The target is an anti-sigma factor antagonist from Streptomyces.

Target sequence: MVAQVVAQEGGADVVALVGEIDYDSAQVFSDCLLDRLADAAGGEGGPRPCRVVLDLSAMGFMDSYGLSRVLAHERLLRASGGWLRLAAPHGQTRRLLETTGMEDVLPVHPDVPSALAGADRPGPAESL

Starting binder sequence: SKEEEFKEKLRKLLKKIYLLILELEDPNDADALAEIAELVIEMIENPNKKDVFKREFPAKEAYKRAKKAVKDPEEFEELIEELEELVEEYA

Backbone model:
Amino acid sequence: MVAQVVAQEGGADVVALVGEIDYDSAQVFSDCLLDRLADAAGGEGGPRPCRVVLDLSAMGFMDSYGLSRVLAHERLLRASGGWLRLAAPHGQTRRLLETTGMEDVLPVHPDVPSALAGADRPGPAESL
Amino acid sequence: SKEEEFKEKLRKLLKKIYLLILELEDPNDADALAEIAELVIEMIENPNKKDVFKREFPAKEAYKRAKKAVKDPEEFEELIEELEELVEEYA
């Protein structure tokens, strides 16, 4: 499994996930996100919000351990004043998000441009 | 159907497990809750495997680790009791 920053746009990092994320490989994802958080915290000009789009277009498989790490790091990004958005889930990964109901919790978008432009979460229209 | 009702209740509990993960102070503690979630997902996909859940879930180390990690241990215990009751009632 590979996690790599492939673009930086509008104050956000686009991180491509390639392969499979499971119990054995989830740390590769965690290390990438922790590096982004550290960069946001220690950059010149002081701390800034950490904003990440996860590009899932090349992700073949995600298990419950992988998803749990995504959620745990979403909390950290949100604590920085930033956000985590998912782009282009498909196949088994899309089914996992549907089965777990996480598309109600995490912003899921059809592609990276939509995620960069999009809202943080579905359903804030009911934030009243 | 009885089976579809069972799955729908499992999905609601599964969502609650992932919401507990969002509350964790330490992201490394998520693995214990994820182990429980994996068993629930397997039951949703294979509802005739409830006996597997009962055998695997009393793997008490995952329960102990999850209980220590969550913000509200009583909320976690109630969730697990609800899950156990649901599995027991489905025939």
């Amino acid at each position: 499994m590979v996690a790599q920053v492939v673009a930086q746009e509008g104050g956000a990092d686009v991180v491509a996930l390639v392969g499979e994320i499971d119990y054995d490989s989830a740390q590769v994802f965690s290390d990438c996100l922790l590096d982004r958080l550290a960069d946001a915290a220690g950059g010149e000009g002081g701390p800034r919000p950490c904003r990440v789009v996860l590009d899932l277009s090349a992700m073949g498989f995600m298990d419950s351990y992988g998803l749990s790490r995504v959620l745990a790091h979403e909390r950290l990004l949100r604590a920085s004043g930033g956000w985590l958005r998912l782009a282009a889930p498909h196949g088994q990964t899309r089914r996992l998000l549907e089965t777990t109901g996480m598309e109600d919790v995490l912003p899921v978008h059809p592609d990276v441009p939509s995620a960069l432009a999009g809202a943080d979460r579905p359903g804030p229209a009911e934030s009243l | 159907s009885k089976e579809e009702e069972f799955k729908e209740k499992l999905r609601k509990l599964l969502k609650k497990i992932y919401l507990l993960i969002l509350e964790l102070e330490d992201p490394n503690d998520a693995d214990a809750l994820a182990e429980i979630a994996e068993l629930v997902i397997e039951m949703i996909e294979n509802p005739n495997k409830k006996d597997v859940f009962k055998r695997e879930f009393p793997a008490k180390e995952a329960y102990k680790r999850a209980k220590k990690a969550v913000k509200d241990p009583e909320e976690f215990e109630e969730l697990i009791e609800e899950l156990e009751e649901l599995v027991e009632e489905y025939a």

All structures here are computed, and each verdict rests on a prediction of the interface, not on a measured affinity.

## Step 1: position 19

What does L to M at position 19, in the binder's first helix, do?

It is expected to make little difference, so the starting binder remains the working design. Both hydrophobic side chains only graze the target's V105.

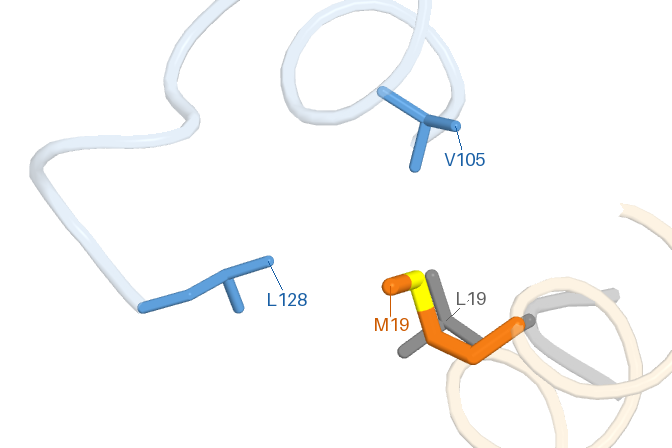
L to M at position 19 near V105, with the old side chain gray, the new one orange and target residues blue. These views use one predicted model apiece and draw its polar contacts as dashes; the text follows the consensus of the predictions, so the two can differ.

## Step 2: around the first loop

How does the binder fare with E to P at position 23, E to D at 25, D to A at 31 and A to Q at 34?

The set is expected to hurt and is dropped. No reliable binding arrangement emerges. Alanine cannot keep binder D31's salt bridge to target R69, and proline may disturb the first helix's end, but no single cause is isolated.

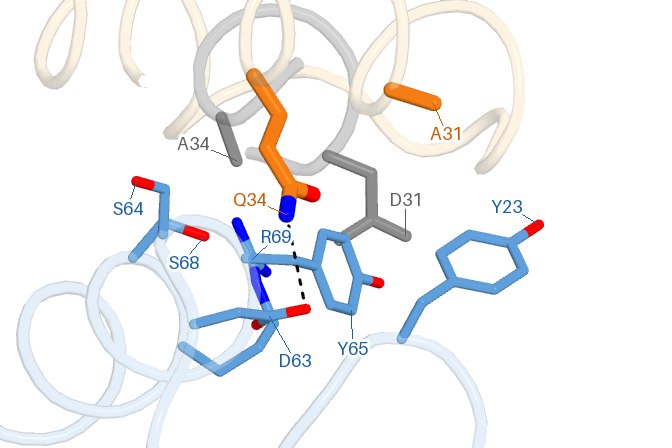
The mutations at 31 and 34, near target S64, Y65 and R69.

## Step 3: position 14

What about L to K at position 14, in the first helix?

This is expected to hurt, and leucine stays. It rests against target T99 and T100, whereas the lysine variant cannot be placed with confidence. A charge probably suits the threonines' methyl groups poorly.

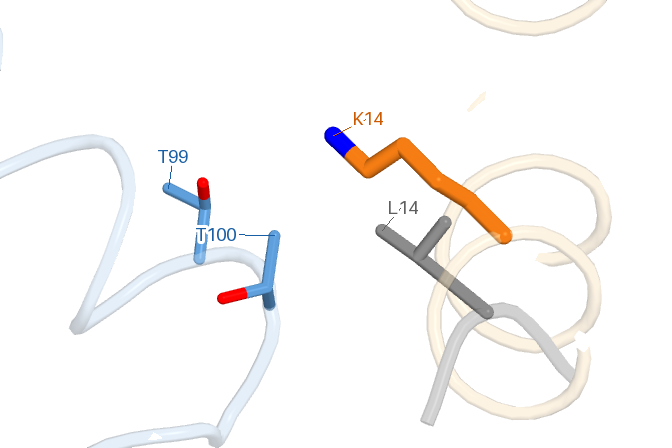
L to K at position 14, beside target T99 and T100.

## Step 4: two helices and their loop

What follows from Y to N at position 18, L to E at 24, A to V at 34 and I to V at 41?

Together they are expected to hurt, and none is kept. The binder's placement becomes uncertain. Its Y18 covers target L67, S68, L71, T100 and M102, a largely hydrophobic patch that small, polar asparagine is unlikely to fill, though the other mutations may contribute.

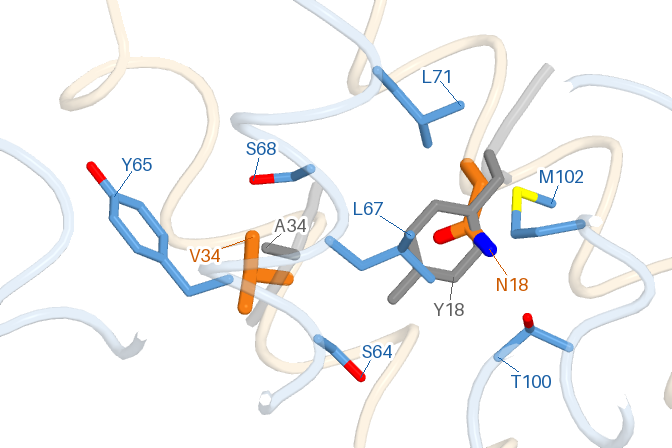
The mutations at 18 and 34, with target S64, Y65, L67, L71 and M102.

## Step 5: position 25

Does E to H at position 25, in the binder's first loop, matter?

No real change is expected, and glutamate stays. Its salt bridge to target R75 becomes a hydrogen bond from histidine, suggesting that a negative charge is optional here.

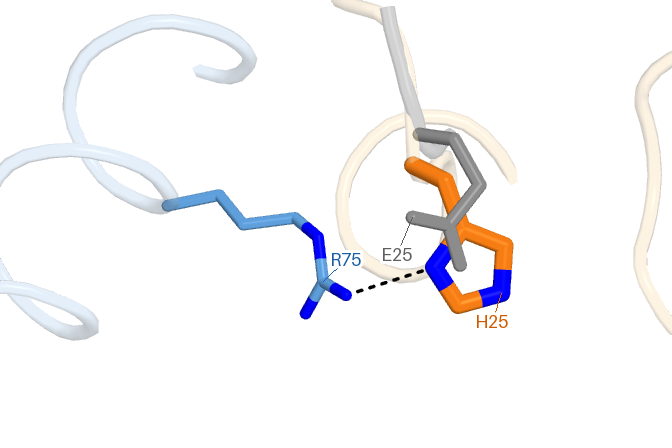
E to H at position 25, next to target R75.

## Step 6: three helices

What comes of L to K at position 22, A to L at 34, E to G at 38 and K to E at 67?

The combination is expected to hurt and is set aside. It yields no dependable model of the complex. Binder L22 lies against target L71, and binder E38 hydrogen-bonds to target S64, so both a hydrophobic contact and a polar one are at stake.

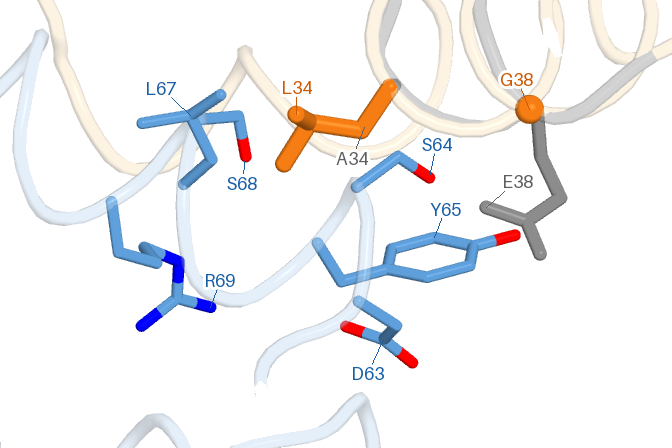
The mutations at 34 and 38, overlaid on the earlier pose near target D63, S64 and Y65.

## Step 7: position 18

What happens with Y to F at position 18, in the first helix?

It is expected to help greatly, and this becomes the working design. The ring keeps target L67, L71, T100 and M102, and trades S68 for S64. Phenylalanine lacks tyrosine's hydroxyl, which is probably costly to bury in this greasy patch. Nearby, binder K15 gives up its salt bridge to target D104 and settles against T100 and G101.

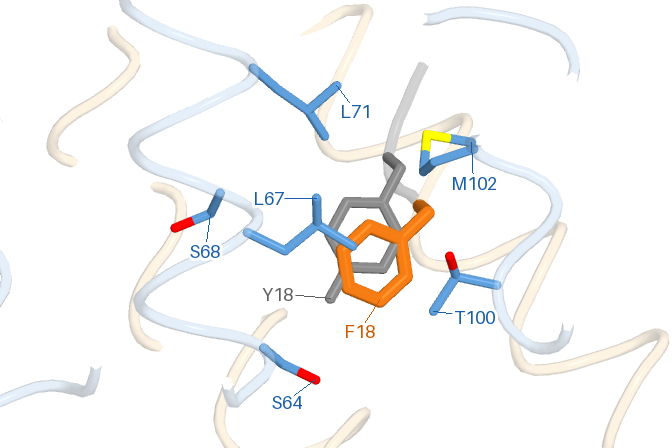
Y to F at position 18, among target S64, L67, S68, L71, T100 and M102.

## Step 8: positions 15 to 35

How do K to S at position 15, L to F at 22, L to W at 24 and E to W at 35 turn out?

They are expected to hurt badly and are discarded. Binder S15 swaps lysine's packing for a hydrogen bond to target T100's backbone, and binder F22 lacks leucine's contact with target M102. Neither tryptophan adds a contact, so the extra bulk seems to buy nothing.

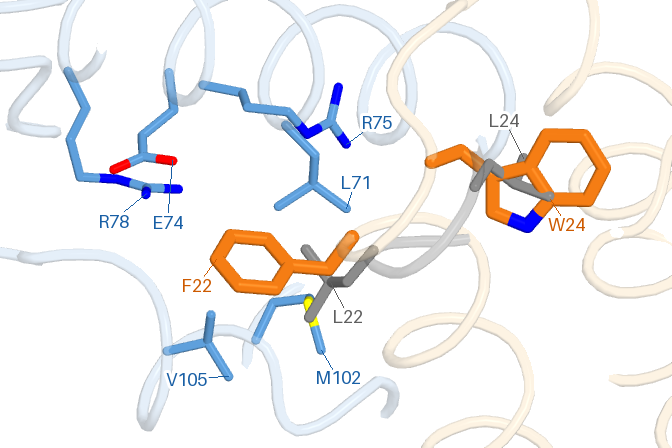
The mutations at 22 and 24, near target L71, R75, M102 and V105.

## Step 9: positions 14 to 37

And L to I at position 14, A to S at 30, E to D at 35 and A to M at 37?

This group is expected to hurt considerably and is not kept. Binder I14 holds target T100 but loses T99. Yet binder S30 gains packing on target S68, and binder D35 hydrogen-bonds to target Y65, so the contacts do not readily explain so large a setback.

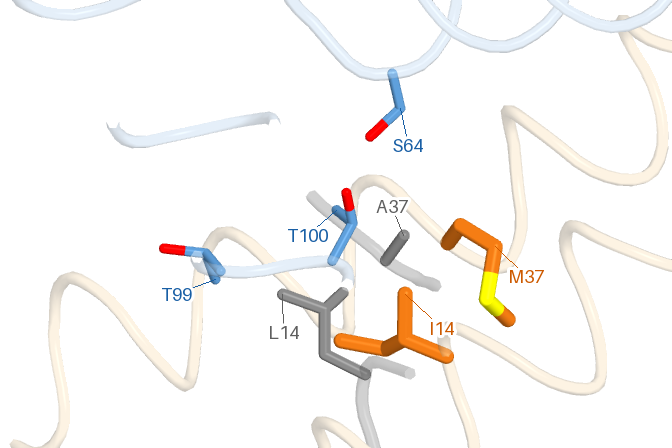
The mutations at 14 and 37, with target S64, T99 and T100.

## Step 10: position 28

What is the effect of N to E at position 28, early in the second helix?

The expected effect is negligible, and the working design stands. Asparagine has no stable target contact, and glutamate only brushes target R69, forming no salt bridge despite the opposite charges.

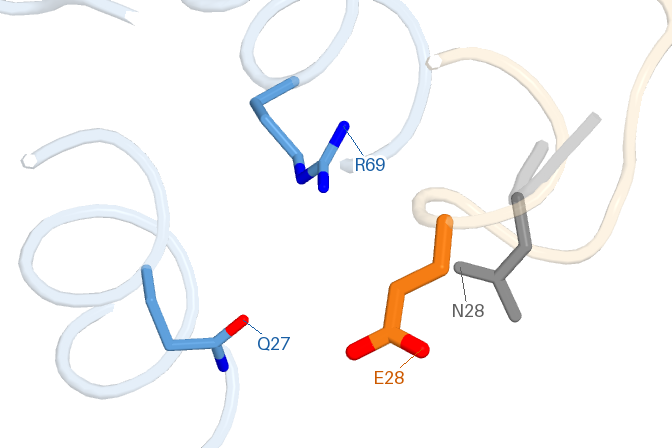
N to E at position 28, near target Q27 and R69.

## Step 11: position 37

Does A to G at position 37, in the second helix, change anything?

It is expected neither to help nor to hurt, and is not adopted. Either residue just skims target S64. Binder K15 regains its salt bridge to target D104, while binder K71 comes near the like-charged target R75.

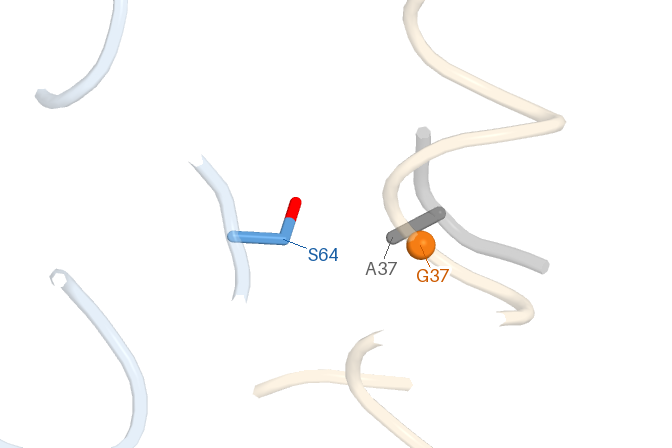
A to G at position 37, beside target S64.

## Step 12: position 49

What does K to Y at position 49, in a binder loop, bring?

It is expected to hurt severely, so lysine stays. The variant has no trustworthy placement, although the lysine makes no lasting target contact. The contacts leave this unexplained.

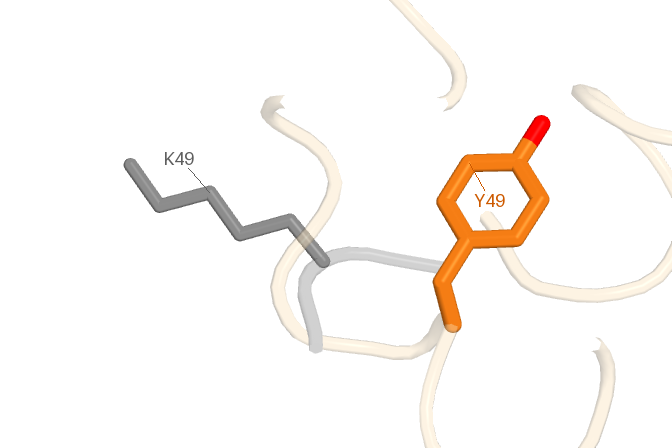
K to Y at position 49, overlaid on the earlier pose, with no target residue close enough to draw.

## Step 13: both sides of the helix pair

What results from L to Y at position 14, K to R at 15, D to G at 31 and A to S at 37?

These are expected to hurt and are left behind. Binder Y14 and S37 hydrogen-bond to target S64, but the binder shifts. Its positions 15 and 31 lose their contacts, including the salt bridge to target R69, and its F18 leaves target S64 and T100. The new hydrogen bonds apparently do not compensate.

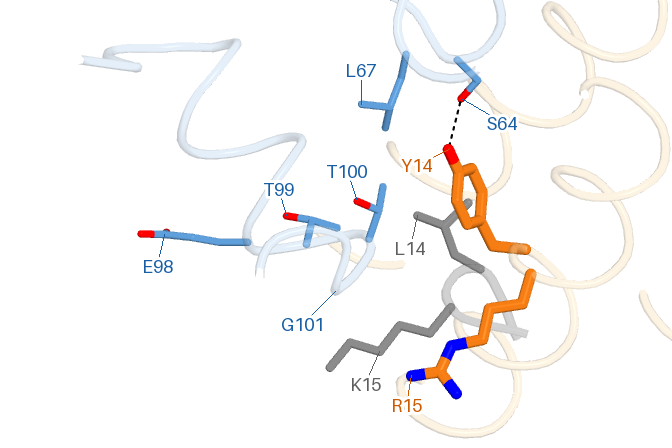
The mutations at 14 and 15, near target S64, T99, T100 and G101.

## Step 14: position 38

How does E to Y at position 38, in the second helix, fare?

It is expected to hurt a great deal, and glutamate is retained. Though close to the like-charged target D63, glutamate hydrogen-bonds to both the side chain and backbone of target S64. Tyrosine hardly reaches that serine, and binder L14 and K15 lose packing around target T99 to G101. The rigid ring probably fits this polar site poorly.

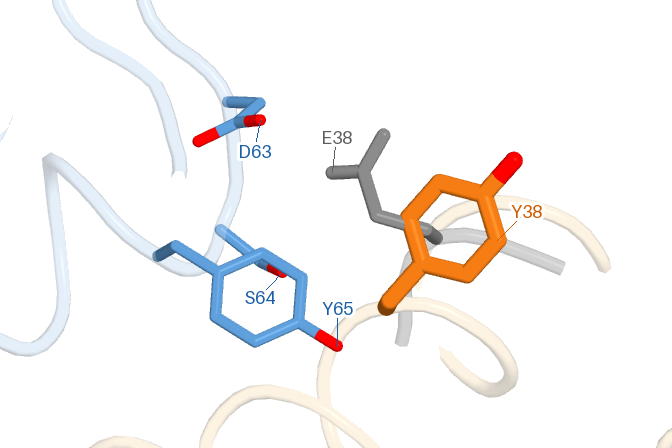
E to Y at position 38, with target D63, S64 and Y65.

## Step 15: across the first two helices

What about L to A at position 14, L to K at 22, D to A at 31 and E to Y at 38?

The set is expected to hurt heavily and goes no further. No convincing complex is predicted. It removes two hydrophobic leucines and the aspartate paired with target R69, and includes the tyrosine that fares poorly alone.

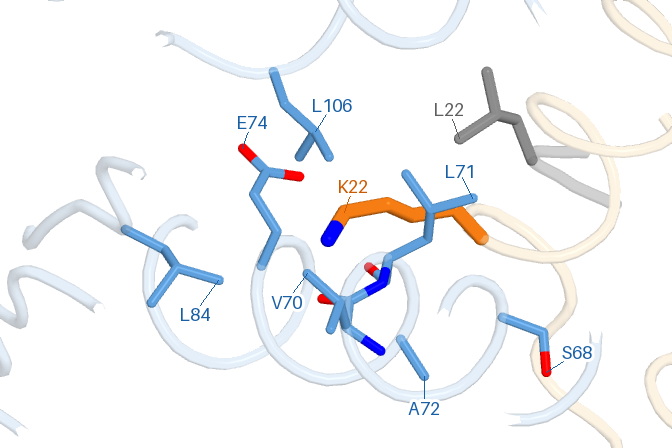
L to K at position 22, overlaid on the earlier pose near target S68, L71 and A72.

## Step 16: positions 22 to 37

Where do L to I at position 22, A to L at 30, D to N at 31 and A to S at 37 lead?

They are expected to hurt sharply, leaving the working design unchanged. Binder I22 meets target L71 and R75 but loses M102 and V105. Binder L30 packs against target Y65, while neutral N31 trades its hold on target Y65 and R69 for Y23. Binder F18 also loses target L71, so weakened hydrophobic packing may contribute.

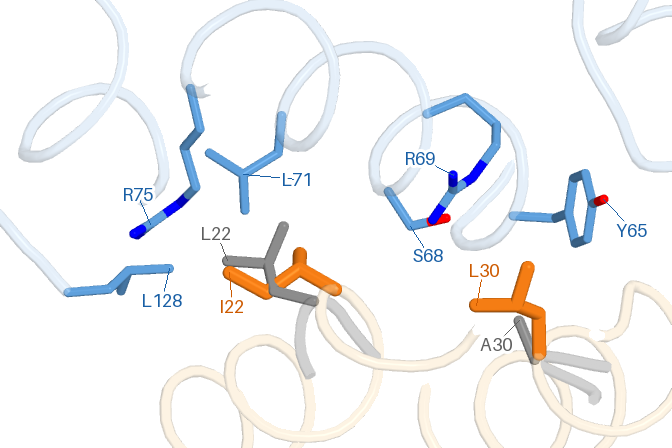
The mutations at 22 and 30 near target Y65, S68, L71 and R75, with the old binder overlaid on the new pose.

## Step 17: position 21

What does I to W at position 21, in the first helix, do?

It is expected to hurt markedly, and isoleucine stays. Isoleucine lightly touches target S68 and L71, while tryptophan presses on S64 and S68. Binder D31 loses its salt bridge to target R69, and binder A34 its packing on target S64, suggesting that the large ring displaces the second helix.

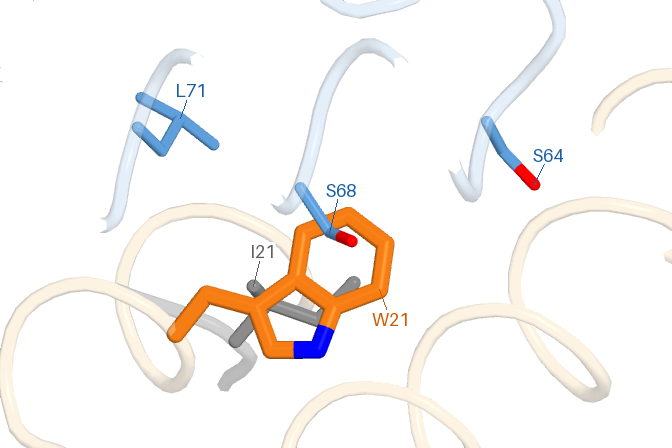
I to W at position 21, near target S64, S68 and L71.

## Step 18: second helix and loops

What comes of A to G at position 34, E to R at 38, N to A at 48 and A to L at 59?

The expected result is about even, and none is carried forward. Binder G34 and R38 both hydrogen-bond through their backbones to target S64, while positions 48 and 59 still make no steady contact. Glutamate at 38 is thus replaceable, at least in this company.

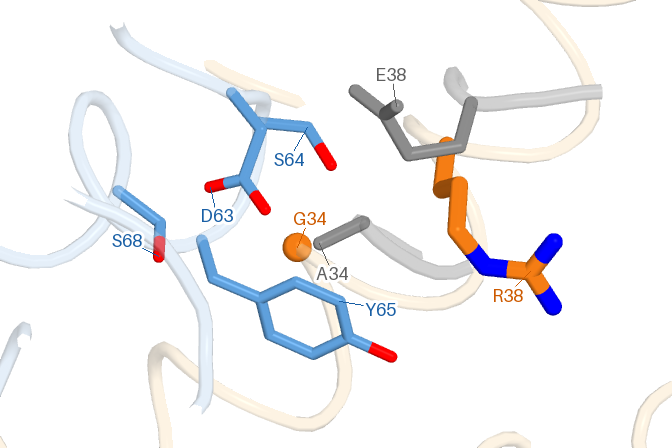
The mutations at 34 and 38, with target D63, S64, Y65 and S68.

## Step 19: second and third helices

How do N to E at position 28, A to G at 34, A to G at 37 and D to K at 51 fare?

Together they are expected to help, and all four join the working design. Binder E28 grazes target Q27 and R69, both glycines skim target S64, and binder K51 has no steady contact. Elsewhere, binder K15 pairs with target D104, F18 adds target S68, and L19 reaches target M102, though a few other contacts lapse. The glycines may let the helix settle closer, but no mutation can take sole credit: those at 28 and 37 are neutral alone.

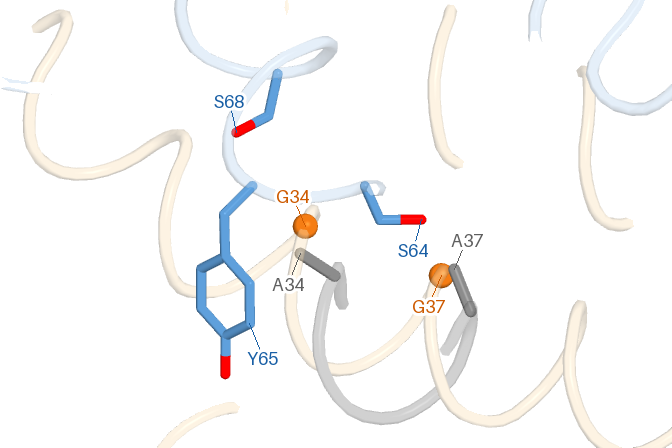
A to G at positions 34 and 37, facing target S64, Y65 and S68.

## What the target wants

The best design overall comes from step 19 and is predicted to be far better than the start, with a confidently modelled interface. It carries F18, E28, G34, G37 and K51.

Final sequence: SKEEEFKEKLRKLLKKIFLLILELEDPEDADALGEIGELVIEMIENPNKKKVFKREFPAKEAYKRAKKAVKDPEEFEELIEELEELVEEYA

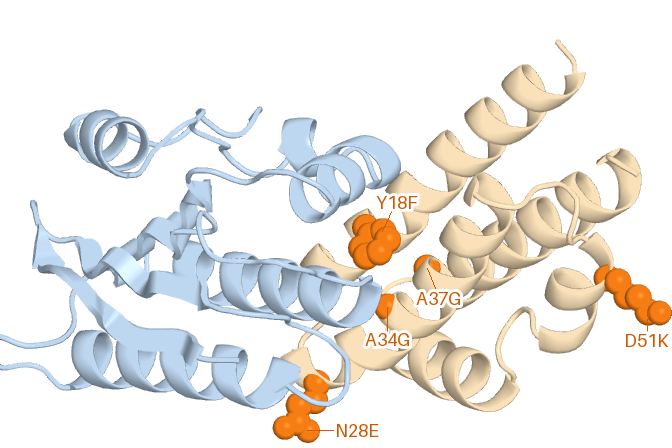
The final complex, with the target pale blue, the binder pale orange and side chains that differ from the start as orange spheres.

The predictions favor a hydrophobic first helix centered on binder F18, whose plain aromatic ring covers target L67, L71, T100 and M102. Around it, binder L14 meets target T99 and T100, L19 meets M102 and V105, and I21 and L22 meet L71.

Polar contacts frame this core: binder K15 with target D104, binder D31 with target R69, and the binder's first loop with target R75, where position 25 accepts glutamate or histidine. Near target S64, the predictions favor small residues at binder positions 34 and 37, with glutamate at 38 supplying hydrogen bonds.

They disfavor lysine at binder position 14, a ring hydroxyl at 18, tryptophan at 21, and tyrosine at 38 or 49.